Interviewer: A tyrosine on one of the target's helices lies among isoleucines and a phenylalanine, at the site facing our nanobody. The target is a plasmid stabilization protein from Bacteroidota, possibly just one domain.

Target sequence: MAYKVVIEPDAQTDIDKAFEYYLSITDNAKVITNLYDDIEQAYNALKLNPFYQVRSKQYKALPLKHFPFLLFFEVLEKQRVVKILALFNTSQNPEKYP

Starting nanobody: QVQLQESGGGLVQAGGSLRLSCAASGSILHIYTMGWYRQAPGKEREFVATIARVFRENYADSVKGRFTISRDNAKNTVYLQMNSLKPEDTAVYYCAVEARLRGSSSGSKRYWGQGTQVTVSS

Computed backbone of the complex, before any changes:
């Protein structure tokens, strides 16, 4: 039986901010569609198999496929529920020049 | 601009079902949230249900378990399946969307439909 995936309010806010960021830097609808597709793929993956390696002692994380974000979640096994808790931006590549 | 085209309202007997639809069109770049609100005569407009682009649904307590919201992102359309209808569900039902339009310098705005009458008789 698949897991029920629930997006918590803070995670929904993070997701909305990610869309707002890309909407502010491009009118290209393909970029927006690709971000949605990455999130949908992550959501569906958690429905089938939420057993990913722990990134912290309390939370599990799943990277988006094409965008620099980690999706943090927790698994409530007795209820067979996955709570999506946050979406964090992982893009931290400061360009270092002499 | 945004146009909201609602359909599916009408008269139904208590215990019956109706399905509302609302299609959004216009120069839309992105629709964040779509939802339904209702207003009975002499009352303020109240929240019924919303659905975010990415799956999060919210319902008023009075409709939980009886109403189901869904959306088709390819068609920019939101649906409200209303089951086990009661006379107290009688109201004008309004579609609302939070959307960002192409070329807009400000972020998203909320746009409202004209409303569709739902009447539940006993």
């Amino acid at each position: 039986m698949a897991y029920k995936v629930v997006i918590e309010p803070d995670a929904q806010t993070d997701i909305d901010k990610a869309f707002e960021y890309y909407l502010s830097i491009t009118d290209n609808a393909k970029v927006i569609t690709n971000l949605y597709d990455d999130i949908e793929q992550a959501y569906n993956a958690l429905k089938l198999n939420p057993f990913y390696q722990v990134r912290s002692k309390q939370y599990k994380a799943l990277p988006l496929k094409h965008f620099p974000f980690l999706l943090f979640f927790e698994v409530l096994e007795k209820q067979r529920v996955v709570k999506i808790l946050a979406l964090f931006n992982t893009s931290q590549n400061p360009e270092k020049y002499p | 601009q945004v146009q909201l085209q609602e359909s599916g309202g009408g008269l139904v007997q208590a215990g019956g079902s109706l399905r509302l639809s609302c299609a959004a069109s216009g120069s839309i770049l992105h629709i964040y949230t779509m939802g339904w609100y209702r207003q009975a005569p002499g009352k303020e407009r109240e929240f019924v249900a919303t659905i975010a682009r990415v799956f999060r649904e919210n319902y008023a307590d009075s409709v939980k378990g009886r109403f189901t919201i869904s959306r088709d992102n390819a068609k920019n359309t939101v649906y409200l399946q209303m089951n086990s209808l009661k006379p107290e569900d009688t109201a004008v039902y309004y579609c609302a969307v939070e959307a960002r339009l192409r070329g807009s310098s400000s972020g998203s705005k909320r746009y409202w439909g004209q409303g569709t009458q739902v009447t539940v008789s006993s």

How do they meet?

Designer: Every structure and outcome here is a computed prediction, untested by experiment. That tyrosine is target Y36, counting sequentially along each chain rather than by antibody convention. The binder's CDR2 loop covers it and reaches the strand carrying target I7, while CDR1 and CDR3 meet target L23.

Interviewer: What comes of binder replacements Y to S at position 32 and R to Y at position 100?

Designer: They are predicted to impair binding. Both original residues rest against target L23, and the variant has no reliable placement. Either replacement could be responsible.

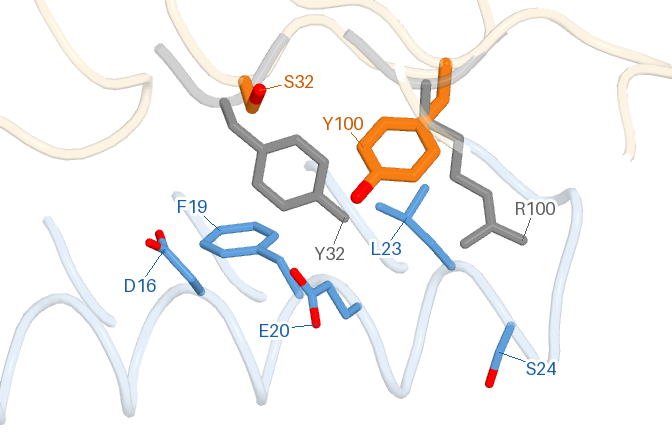
Y to S at position 32 and R to Y at position 100 near target F19, E20 and L23, with old side chains gray, new ones orange and target residues blue. Each close-up shows one of several predicted models, with close polar atoms joined by dashes; the text follows the consensus of the predictions, so the two can differ.

Interviewer: And V to S at position 54 with R to M at position 100?

Designer: This variant is predicted to bind more weakly. Binder V54 nestles among target I7, I15, F19, Y36 and I39. A small, polar serine probably suits that oily patch poorly, though position 100 changes too.

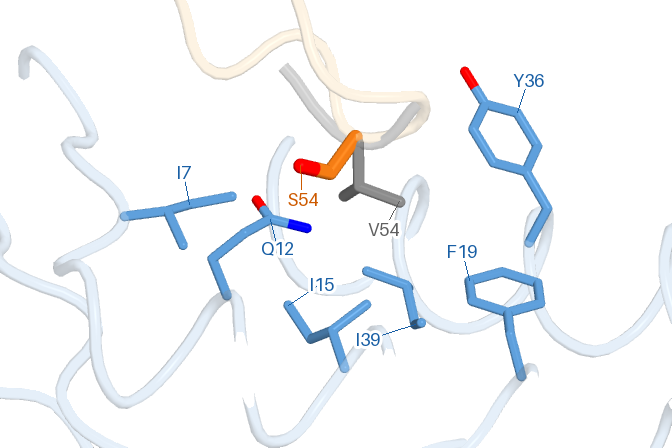
V to S at position 54, overlaid on the parent pose, with target I15, F19, Y36 and I39.

Interviewer: What about H to G at position 30, R to L at position 56 and E to L at position 57?

Designer: Together they are predicted to diminish binding. Binder H30 touches target F19 and L23, R56 hydrogen-bonds to the target I7 backbone, and E57 has no lasting contact. Glycine gives up the ring, and leucine's side chain cannot hydrogen-bond.

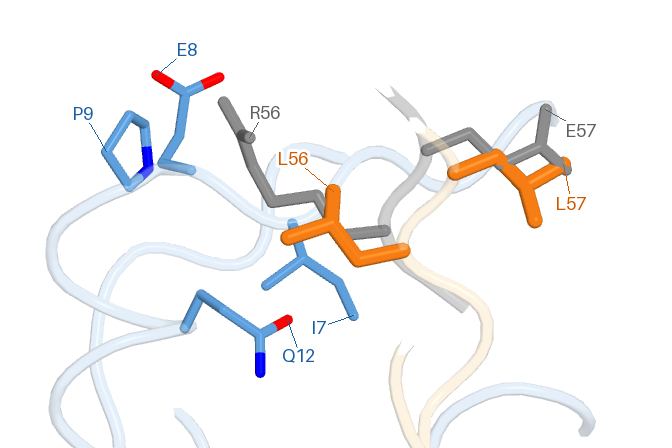
R to L at position 56 and E to L at position 57, with target I7, P9 and Q12.

Interviewer: Suppose H to G at position 30 and R to L at position 56 come with R to K at position 53?

Designer: That too is predicted to impair binding. Binder R53 leans on target Y36, and lysine keeps its charge. The two shared replacements may be the trouble, but neither appears alone.

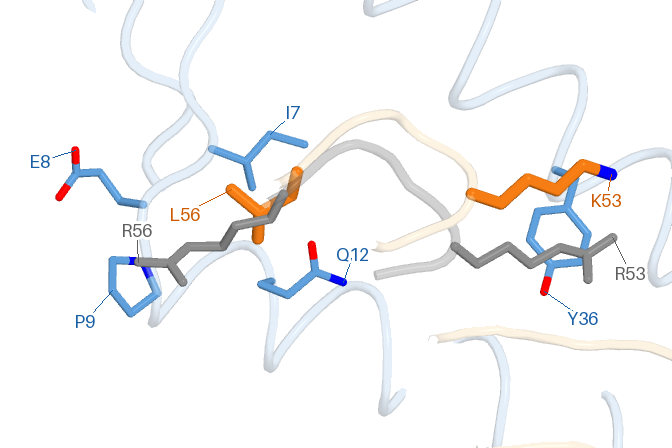
R to L at position 56 and R to K at position 53, with target I7, Q12 and Y36.

Interviewer: How about L to V at position 29, F to V at position 55 and R to F at position 56?

Designer: The variant is predicted to bind more weakly. Binder L29 touches target L23, and F55 lies against target I7, E40 and Y43. Valines may fall short of those surfaces, though no dependable pose confirms it.

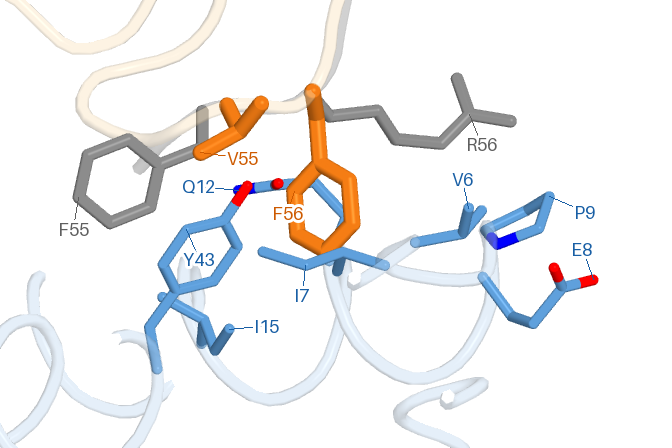
F to V at position 55 and R to F at position 56, overlaid on the parent pose, with target I7, Q12 and Y43.

Interviewer: And L to M at position 29, V to N at position 54 and R to Y at position 56?

Designer: These are predicted to diminish binding. Methionine stays hydrophobic, but asparagine brings a polar amide to the patch around target I15 and I39, a plausible cost.

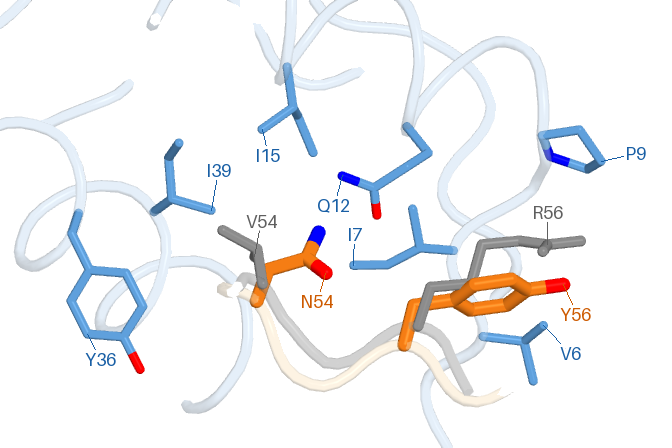
V to N at position 54 and R to Y at position 56, overlaid on the parent pose, with target Q12, I15 and I39.

Interviewer: What follows from H to Y at position 30, R to F at position 56 and R to I at position 100?

Designer: The combination is predicted to impair binding. It alters two contacts with target L23 and removes a hydrogen-bond donor beside target I7. The arrangement becomes too uncertain to assign blame.

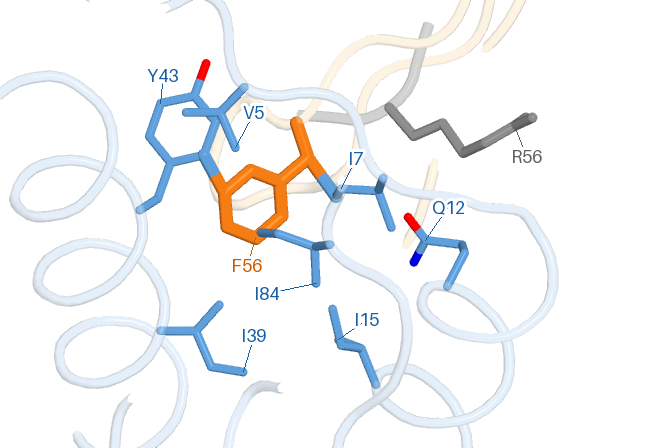
R to F at position 56, with target I7, Q12 and I15.

Interviewer: Take H to T at position 30, F to Y at position 55 and R to M at position 56.

Designer: This variant is predicted to bind more weakly. Threonine offers target F19 less surface than histidine, and tyrosine adds a hydroxyl that may fit poorly near target Y43. Both explanations are inferences.

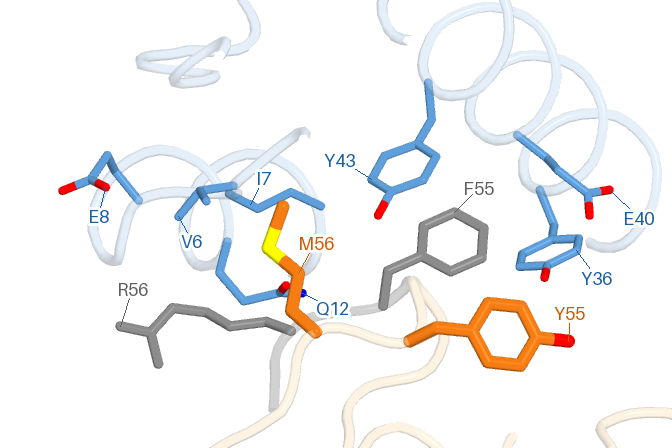
F to Y at position 55 and R to M at position 56, overlaid on the parent pose, with target I7, E40 and Y43.

Interviewer: What of F to V at position 55 with R to P at position 100?

Designer: The pair is predicted to diminish binding. The binder loses its ring against target Y43, and proline could distort CDR3 beside target L23.

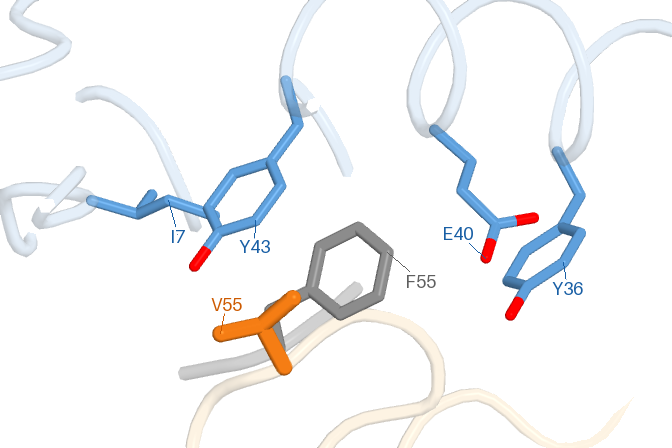
F to V at position 55, with target I7, E40 and Y43.

Interviewer: And R to V at position 56 with R to P at position 100?

Designer: They are predicted to impair binding, so the parent sequence remains the starting one. Valine may not span target P9 and Q12 as arginine does, but the proline again clouds the explanation.

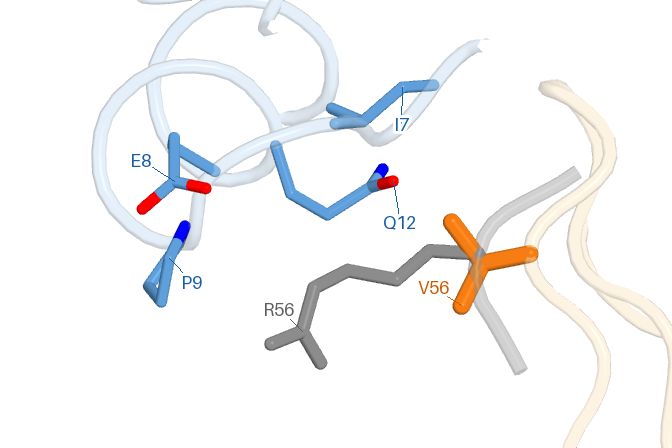
R to V at position 56, with target I7, P9 and Q12.

Interviewer: How does Y to D at position 32 fare with V to I at position 54?

Designer: This variant is predicted to bind more tightly and becomes the parent sequence. Binder D32 gives up tyrosine's contact with target L23. Binder I54, larger by one carbon and still branched, sits against target F19, Y36 and I39, though no longer I7 or I15.

Binder R53 trades target Y36 for a salt bridge with E20, binder L29 reaches target A29, and binder G103 makes a backbone hydrogen bond with target D27. Meanwhile binder R56 lets go of target I7 and P9. The gain may reflect this broader resettling, and neither replacement can claim it alone.

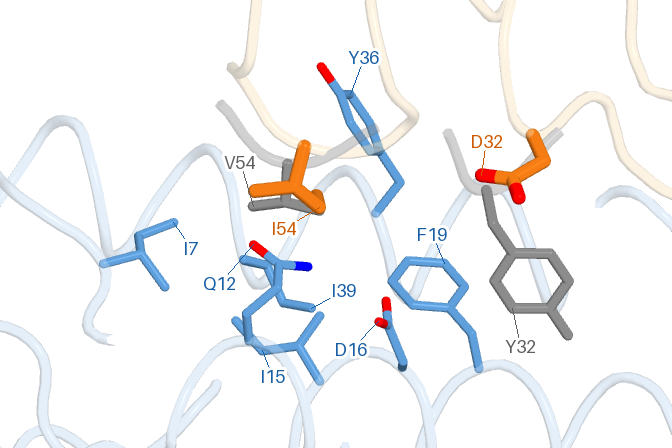
V to I at position 54 and Y to D at position 32, with target F19, Y36 and I39.

Interviewer: From there, what about F to Y at position 55 and R to Y at position 56?

Designer: They are predicted to diminish binding. Binder R56 touches only target Q12 in this parent, while F55 still meets target I7, E40 and Y43. The added hydroxyl at 55 is again a suspect, but the contacts cannot settle it.

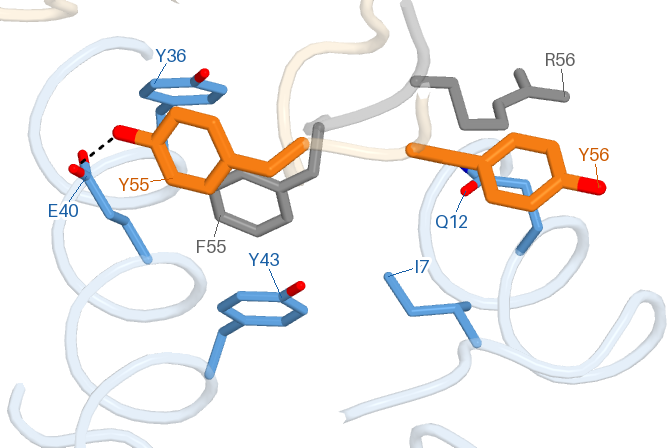
F to Y at position 55 and R to Y at position 56, with target I7, Q12 and Y43.

Interviewer: And L to W at position 29, R to S at position 56 and G to T at position 103?

Designer: That variant is predicted to bind far more weakly. Binder L29 fits against target L23, D27, N28 and A29, where tryptophan may be too bulky. Threonine might also disturb the binder's backbone beside target D27.

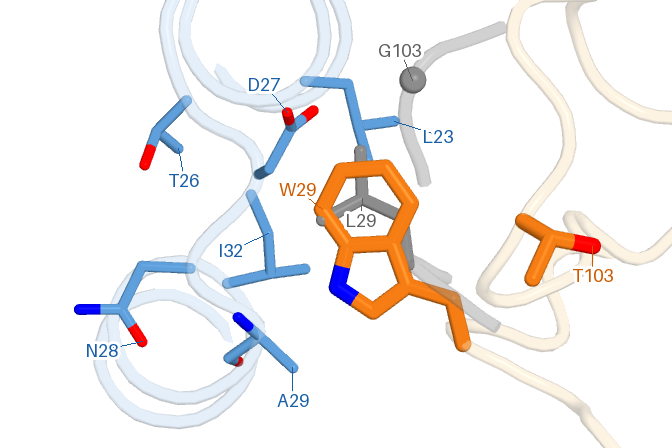
L to W at position 29 and G to T at position 103, with target L23, D27, N28 and A29.

Interviewer: What happens with R to H at position 53, F to V at position 55 and R to H at position 100?

Designer: They are predicted to impair binding severely. Both arginines form salt bridges with target E20, which short, mostly neutral histidines would struggle to keep. The ring at 55 disappears as well.

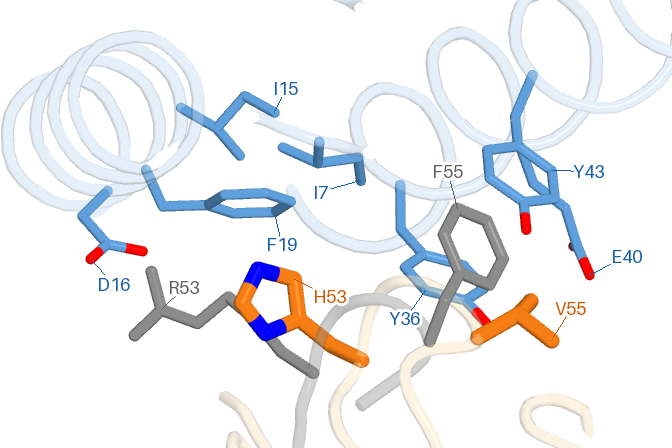
R to H at position 53 and F to V at position 55, with target F19, Y36 and Y43.

Interviewer: How about F to I at position 55 and R to L at position 100?

Designer: These are predicted to diminish binding greatly. Isoleucine lacks a flat face for target Y43, and leucine cannot pair with target E20. Hydrophobicity alone seems insufficient at one or both positions.

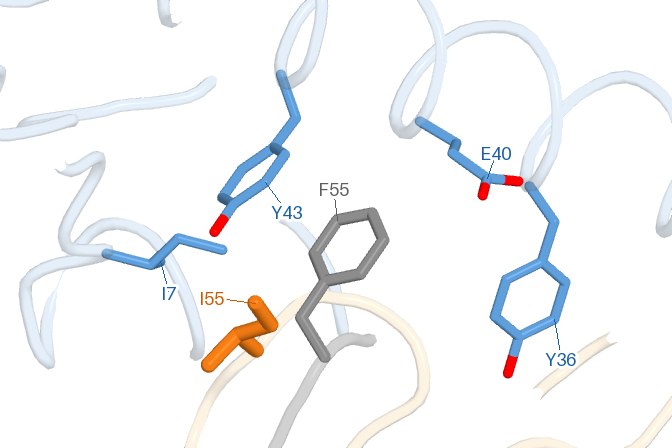
F to I at position 55, with target I7, E40 and Y43.

Interviewer: And R to Y at position 53, R to W at position 56 and G to N at position 103?

Designer: They are predicted to boost binding greatly, giving a new parent sequence. The pose shifts. Binder Y53 exchanges the salt bridge for packing against target F19, I32 and Y36. Binder W56 covers target I7, P9 and Q12, hydrogen-bonding to the I7 backbone and, through a backbone bond, to Q12. Tryptophan's broad ring and NH donor plausibly suit this strand edge.

Binder I54 also gains a backbone hydrogen bond with target Q12, and binder F55 reaches target I15. However, binder N103 has no lasting contact, binder L29 leaves target A29, and binder H30 leaves target F19 and I32. The aromatics look important, but none of the three replacements is isolated.

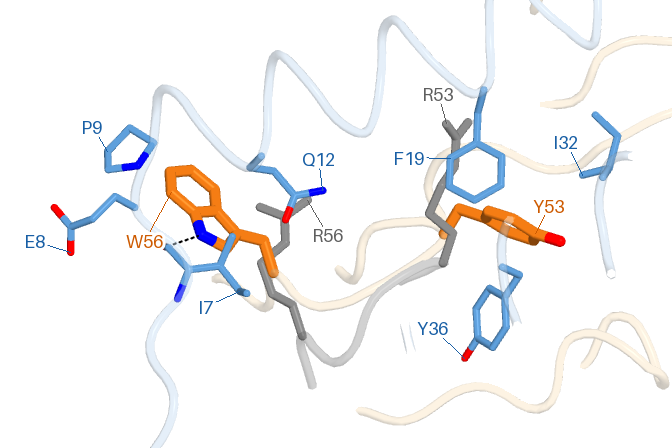
R to Y at position 53 and R to W at position 56, with target I7, Q12, F19, I32 and Y36.

Interviewer: What about H to I at position 30, A to S at position 52 and W to R at position 56?

Designer: The variant is predicted to bind much more weakly. Binder H30 touches target L23 and A52 only grazes target Q12, so losing tryptophan's extensive fit seems the likeliest cause.

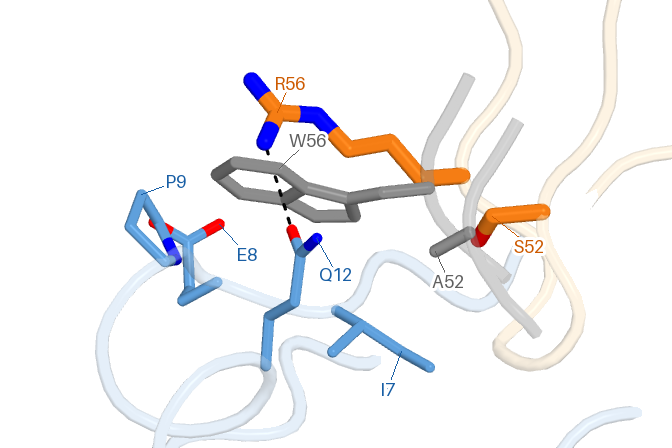
W to R at position 56 and A to S at position 52, with target I7, P9 and Q12.

Interviewer: And Y to T at position 53, F to V at position 55 and W to H at position 56?

Designer: That is predicted to impair binding sharply, with no convincing pose. All three aromatics give way to smaller residues, probably uncovering the surface from target I7 to Y36.

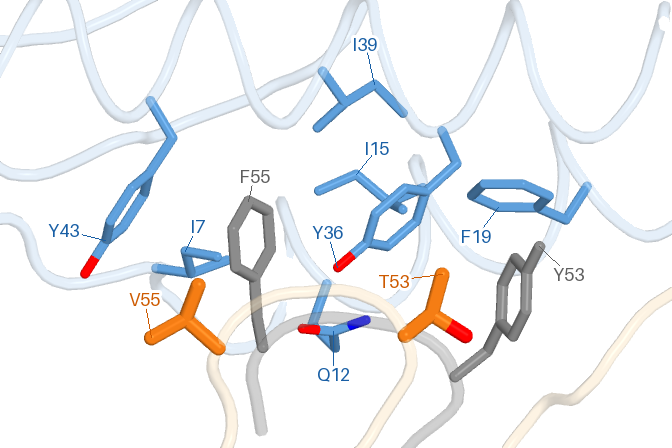
Y to T at position 53 and F to V at position 55, with target I7, F19, Y36 and Y43.

Interviewer: What comes of Y to L at position 53 and I to L at position 54?

Designer: This variant is predicted to bind far more weakly. Leucine lacks tyrosine's ring beside target F19 and branches differently from isoleucine against target Y36 and I39, suggesting that shape matters.

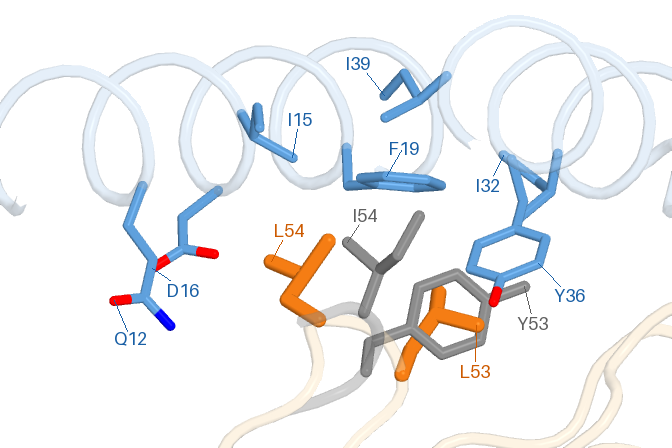
Y to L at position 53 and I to L at position 54, with target F19, Y36 and I39.

Interviewer: Which design comes out best overall?

Designer: The one carrying D32, Y53, I54, W56 and N103. It is predicted to bind far more tightly than the start, with moderate confidence in its interface.

Its sequence: QVQLQESGGGLVQAGGSLRLSCAASGSILHIDTMGWYRQAPGKEREFVATIAYIFWENYADSVKGRFTISRDNAKNTVYLQMNSLKPEDTAVYYCAVEARLRNSSSGSKRYWGQGTQVTVSS

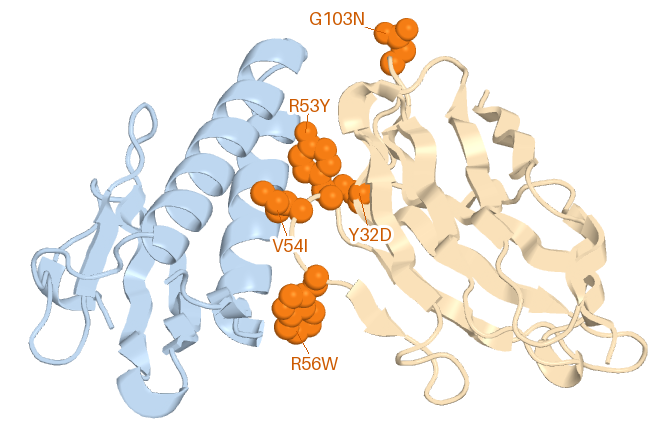
The final complex, with the target pale blue, the binder pale orange and side chains that differ from the start as orange spheres.

Interviewer: So what does this target want from a binder?

Designer: The predictions favor a hydrophobic, largely aromatic CDR2. That means tyrosine at 53 against target F19, I32 and Y36, isoleucine at 54 against Y36 and I39, phenylalanine at 55 against I7, I15, I39 and Y43, and tryptophan at 56, packing and hydrogen-bonding around I7 and Q12. Binder L29, H30 and R100 flank target L23, with the arginine also pairing with target E20.

Since replacements always come in groups, the cautions are tentative. The predictions favor avoiding polar residues or leucine at 54, smaller side chains at 53, 55 and 56, an added hydroxyl at 55, and loss of the positive charge at 100.